Scientist: How does a small helical protein grip a surface that mixes exposed backbone, nonpolar patches and charged side chains? Every polar group it covers gives up water and needs a new partner. The target is a rhodanese domain-containing protein from Actinomycetota, and the binder is a 63-residue minibinder.

Target: MAVGTNRRTLEELLDAARARIKQLEPAQAFAEAERGAVLIDIRSDFDRERDGIIPGSLHIPRTVLEWRLDPESSWRNPHVGGLDEQILLLCDHGFSSSFAAANLIDLGFARAGDIVGGFAAWQAAGLPTSPSPRYRRQPGEPAGMRPADP

Starting binder: MDIKKIAKEVLTNENIDKWNESKEERRITFRFLRKLADKGIKGESVDKYSDEELLKLYEEAKQ

Colleague: All the structures and effects here are model predictions, untested by experiment. The binder starts with its third helix lying against the target helix that carries Phe30 and Glu34. Its second helix and the preceding loop meet the target loop from Ile53 to Leu58. Each variant is compared with the working design, the best so far.

Scientist: What does Glu21His do in the binder's second helix?

Colleague: Predicted affinity is about the same. Glu21 only grazes target His79, whereas histidine rests against it. Binder Arg26 also gains contact with target Gly36, but binder Asp17 loses target Pro139. The changes may cancel, and Glu21 stays.

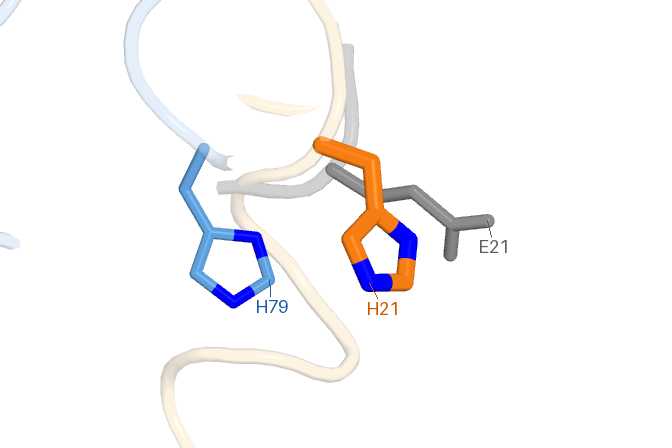
Glu21His beside target His79, with the old side chain gray, the new one orange and target residues blue. Here and below, any dashes link polar atoms that lie close in one sampled model; the text goes by what most predictions agree on, which may be fewer bonds.

Scientist: And Asn13Met+Arg34Leu?

Colleague: The pair is predicted to destabilize the complex greatly, and no reliable binding mode emerges. The binder's loop residue Asn13 normally hydrogen-bonds to the backbone of target Gly56 and Ser57, while Arg34 forms a salt bridge with target Glu34. Nonpolar side chains can do neither, though either mutation could be responsible.

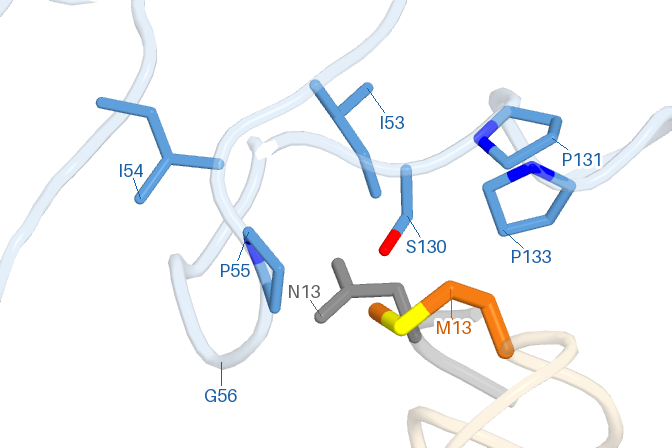
Asn13Met near target Ile53, Pro55, Gly56 and Pro133.

Scientist: What about Arg31Gln+Leu33Arg, both in the third helix?

Colleague: The modelled interaction gets much weaker, with the binder's placement uncertain. Arg31 lies against target Glu34, and Leu33 sits among target Phe30, Pro55 and Pro128. Putting a charge in that nonpolar patch is plausibly costly, but the two effects cannot be separated.

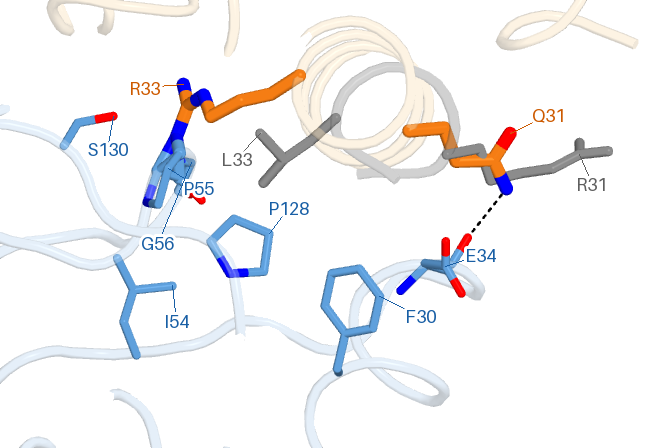
Arg31Gln+Leu33Arg with target Phe30, Glu34, Pro55 and Pro128.

Scientist: How does the binder's Phe30Asn fare?

Colleague: It is predicted to stabilize the complex. The phenylalanine touches target Phe30, Ala33, Glu34, Leu39 and Gly56. Asparagine keeps only Ala33 and Glu34, but adds a hydrogen bond to the Ala33 backbone. Elsewhere, binder Asn20 loses its bond to target Gly56, and binder Arg27 leaves target Glu34. A small amide that pairs with exposed backbone apparently suits this spot better than a broad ring. Phe30Asn enters the working design.

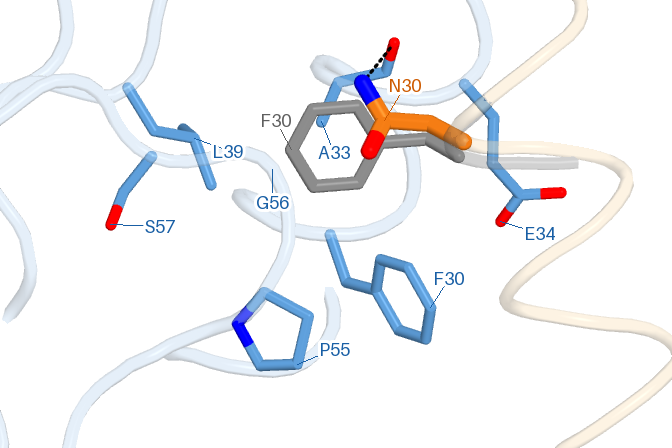
Binder Phe30Asn among target Phe30, Ala33, Glu34 and Leu39.

Scientist: What happens with Leu11Ile+Asn13Leu?

Colleague: Predicted affinity decreases sharply, and no convincing arrangement remains. Leu11, in the first helix, only brushes target Pro55 and Ser130. Leucine at 13 is close to asparagine in size but cannot make its side-chain hydrogen bonds. That may matter, although the branching of Ile11 could also disturb its helix.

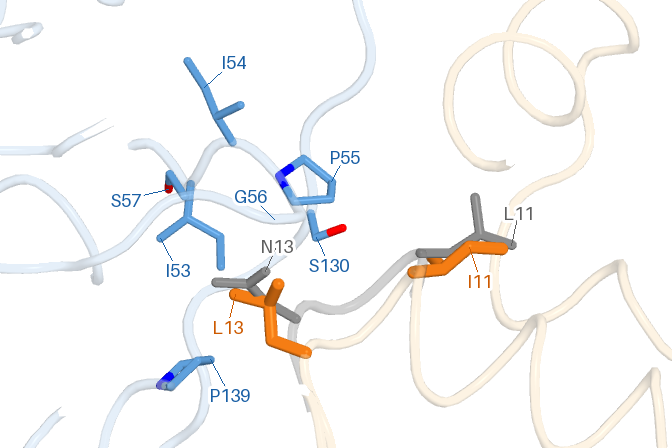
Leu11Ile+Asn13Leu near target Ile53, Pro55, Gly56, Ser57 and Ser130.

Scientist: And Leu33Tyr by itself?

Colleague: This is predicted to destabilize the complex severely, leaving the binder without a dependable position. Leucine fits between target Phe30, Pro55 and Pro128. I infer that the space cannot accept a longer, rigid ring with a polar tip.

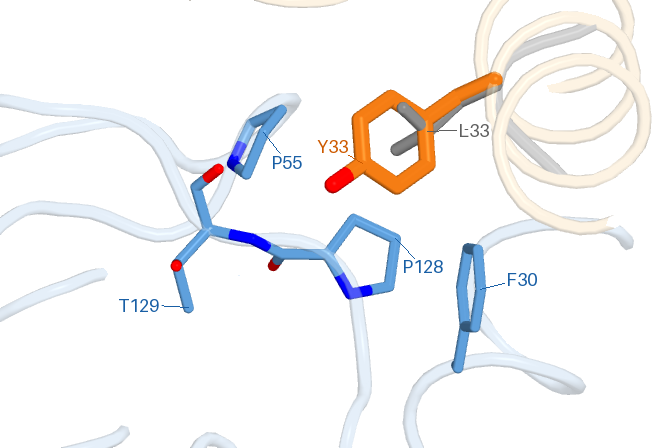
Leu33Tyr, laid onto the earlier design's pose, with target Phe30, Pro55 and Pro128.

Scientist: What does Asn20Gln change?

Colleague: The modelled interaction is essentially as strong as before. Asn20, in the second helix, touches target Leu58. The longer glutamine keeps that contact, reaches target His79 and hydrogen-bonds to the target's Gly56 backbone. Those additions bring no clear advantage, so Asn20 stays.

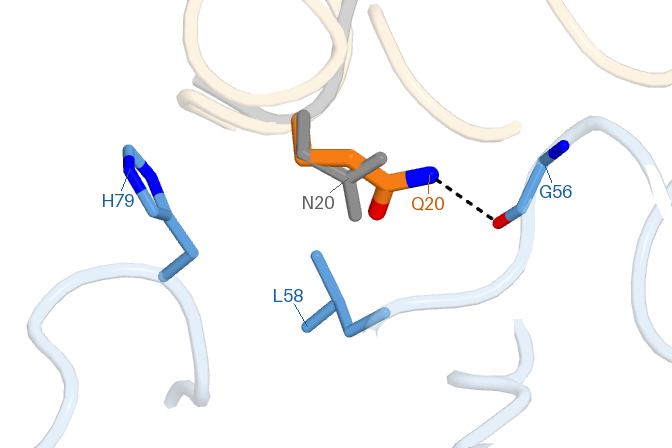
Asn20Gln with target Gly56, Leu58 and His79.

Scientist: How about Thr29His+Glu59Asn?

Colleague: Predicted affinity increases, and both mutations join the working design. Neither original residue has a lasting target contact. His29, in the third helix, just reaches target Pro55 and Gly56, while Asn59, in the fifth, still has no steady partner. Binder Ile16 gains contact with target Leu58, and the backbone of binder Asp17 hydrogen-bonds to target His79. The second helix may be better seated, but neither mutation can take the credit alone.

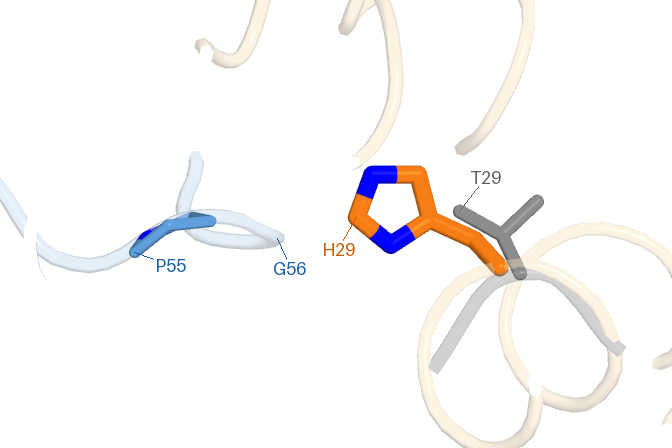
Thr29His beside target Pro55 and Gly56.

Scientist: What follows from Arg27Trp+Ala37Met?

Colleague: The modelled interaction gets far weaker, and no trustworthy complex forms. Arg27 lies along target Arg35, and Ala37 meets target Pro128. Added bulk at either end of the third helix might keep it from lying flat.

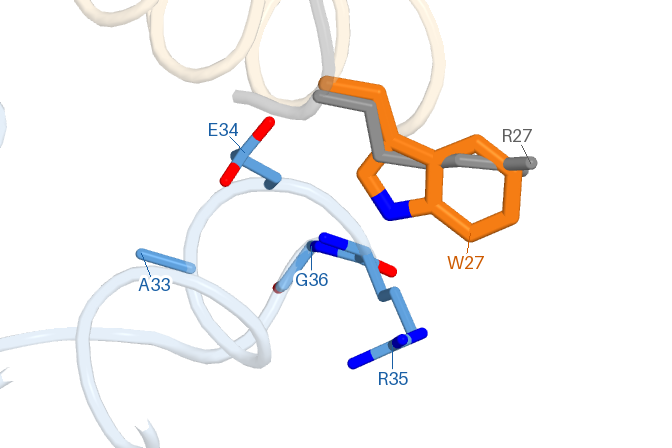
Arg27Trp, laid onto the earlier design's pose, near target Glu34, Arg35 and Gly36.

Scientist: And Arg26Gln?

Colleague: Predicted affinity decreases steeply. Arg26, early in the third helix, hydrogen-bonds to the backbone of target Gly36, leans on target Val38 and forms a salt bridge with target Glu85. Glutamine holds none of these. The binder shifts, and its Asn13 loses target Ile53, Pro55 and the bond to Gly56. Arginine's reach and charge seem to anchor the wider interface.

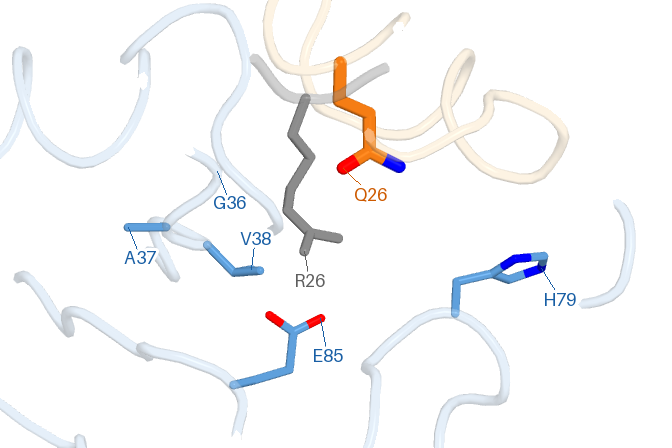
Arg26Gln with target Gly36, Val38 and Glu85.

Scientist: What does Arg34Gly do?

Colleague: It is predicted to destabilize the complex. Arginine lays its chain against target Phe30 and pairs its charge with target Glu34. Glycine hardly reaches either and has no charge to offer. Its flexibility may also loosen the helix.

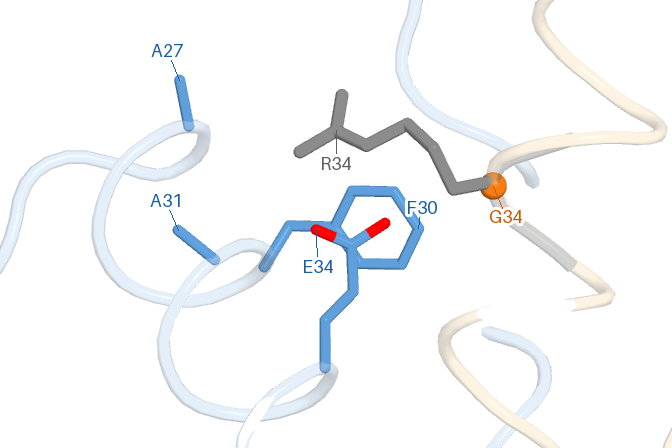
Arg34Gly beside target Phe30 and Glu34.

Scientist: What about Arg26Asn?

Colleague: The modelled interaction gets much weaker, with no settled binding geometry. Asparagine is neutral and even shorter than glutamine, so it presumably cannot span from target Gly36 to Glu85. Polarity alone does not appear to be enough here.

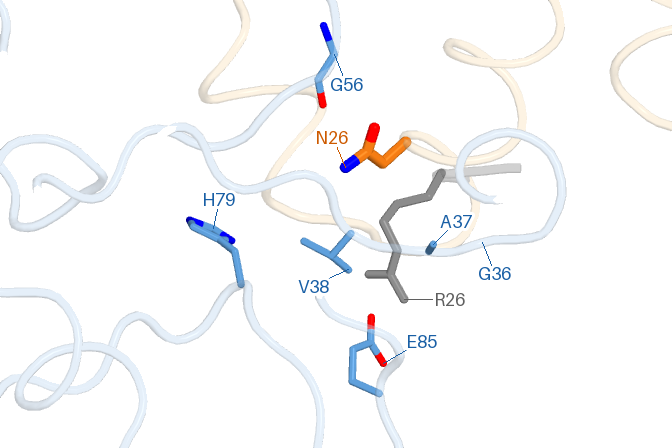
Arg26Asn near target Gly36, Val38 and Glu85.

Scientist: How does Glu21Leu+Leu33Phe turn out?

Colleague: Predicted affinity decreases greatly, and the binder finds no reliable placement. Glu21 makes only glancing contact with target His79, so I suspect Phe33. Like tyrosine, it may crowd target Phe30 and the two prolines, even without a hydroxyl. A contribution from Leu21 remains possible.

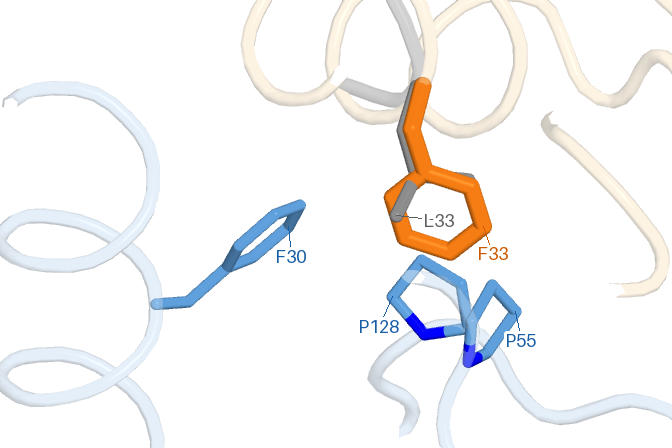
Leu33Phe, laid onto the earlier design's pose, with target Phe30, Pro55 and Pro128.

Scientist: And Arg34Phe?

Colleague: That is predicted to destabilize the complex strongly, leaving its geometry unresolved. A ring could in principle stack on target Phe30, but it cannot pair with target Glu34. Since glycine costs less, rigid bulk probably adds a penalty beyond the missing salt bridge.

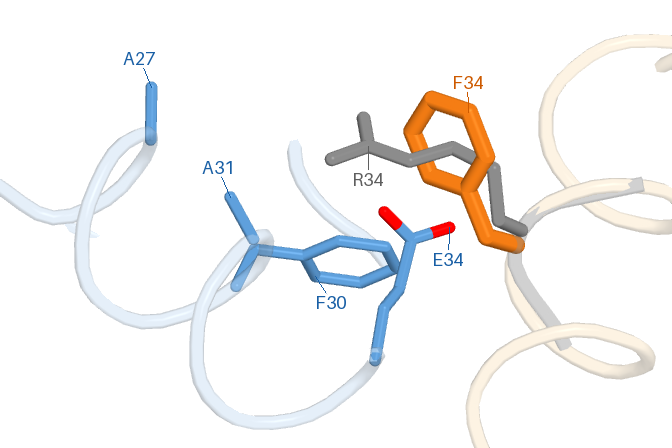
Arg34Phe near target Ala27, Phe30, Ala31 and Glu34.

Scientist: What is the effect of Asn13Gly+Asn20Gln?

Colleague: Predicted affinity hardly moves. Gly13 gives up the bonds to target Gly56 and Ser57 and only skims target Ile53, Pro55 and Pro133. Gln20 again bonds to the Gly56 backbone, while the Ile16 contact with target Leu58 and the Asp17 bond to target His79 disappear. Asn13 is therefore replaceable in this setting, perhaps because glycine suits the loop or Gln20 compensates. Neither mutation is kept.

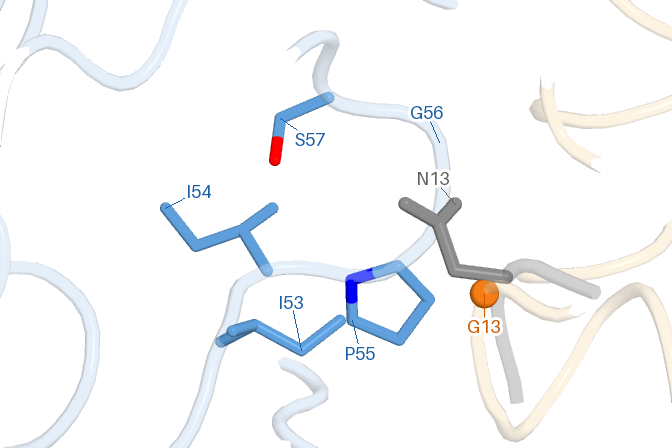
Asn13Gly with target Ile53, Pro55, Gly56 and Ser57.

Scientist: And Asn13Leu+Arg27Met?

Colleague: The modelled interaction gets weaker. Leu13 retains only target Ile53, losing Pro55 and both backbone bonds. Met27 touches target Arg35 and Gly36, and binder Arg31 gains a bond to the target's Glu34 backbone, but Ile16 and Asp17 lose the same interactions as before. A large nonpolar group at 13 may fit poorly against exposed backbone, though it never appears as a lone mutation.

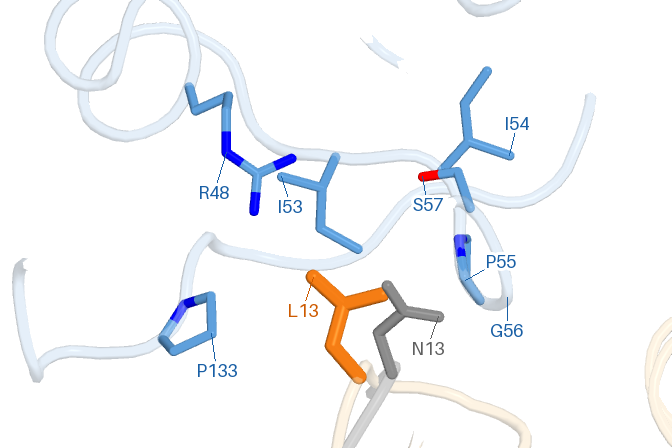
Asn13Leu near target Ile53, Pro55, Gly56 and Ser57.

Scientist: What does Arg27Lys do?

Colleague: It leaves predicted affinity roughly unchanged. Lysine preserves the positive charge and the contact with target Arg35, and also touches target Gly36. Either long, flexible side chain seems acceptable, and Arg27 stays.

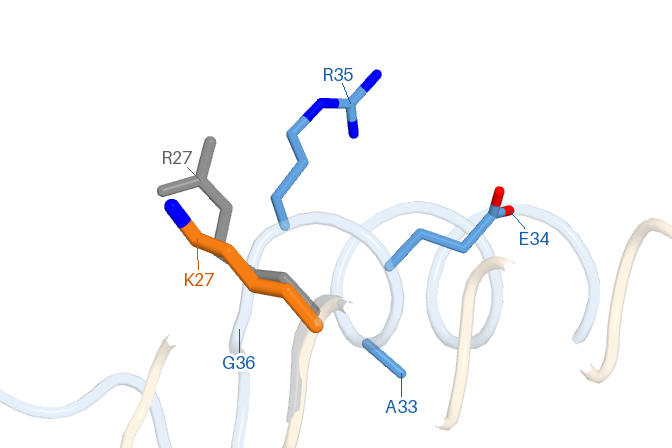
Arg27Lys beside target Arg35 and Gly36.

Scientist: Which design comes out best overall?

Colleague: The one carrying Thr29His+Phe30Asn+Glu59Asn. Its modelled interaction is much stronger than the starting binder's, and its interface is predicted with confidence.

Final binder: MDIKKIAKEVLTNENIDKWNESKEERRIHNRFLRKLADKGIKGESVDKYSDEELLKLYNEAKQ

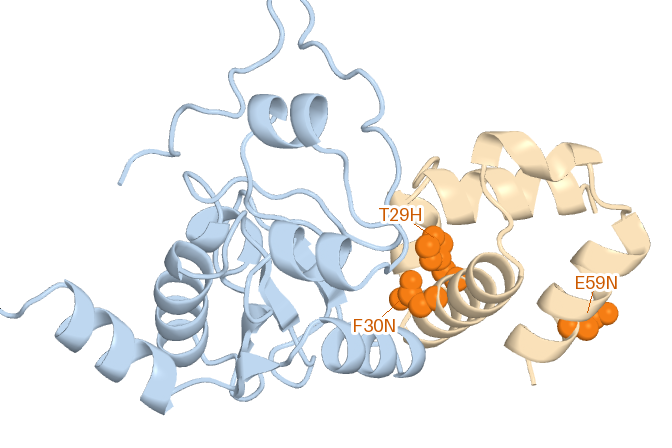
The whole final complex, with the target pale blue, the binder pale orange and the side chains that differ from the start as orange spheres.

Scientist: So what does this target want from a binder?

Colleague: The predictions favor a helix with arginines at 26 and 34, reaching target Glu85 and Glu34. Between them, they favor leucine at 33 for the patch of target Phe30, Pro55 and Pro128, and asparagine at 30 for the target's Ala33 backbone. His29 and Asn59 are favored as a pair, accompanied by added contacts from binder Ile16 and Asp17.

At binder position 13, they favor asparagine bonding to the target loop, with glycine tolerated alongside Gln20. Positions 20, 21 and 27 allow some latitude. They disfavor short neutral residues at 26, glycine or phenylalanine at 34, and tyrosine at 33. Less certainly, because the evidence comes from paired mutations, they also disfavor phenylalanine or arginine at 33 and large nonpolar residues at 13.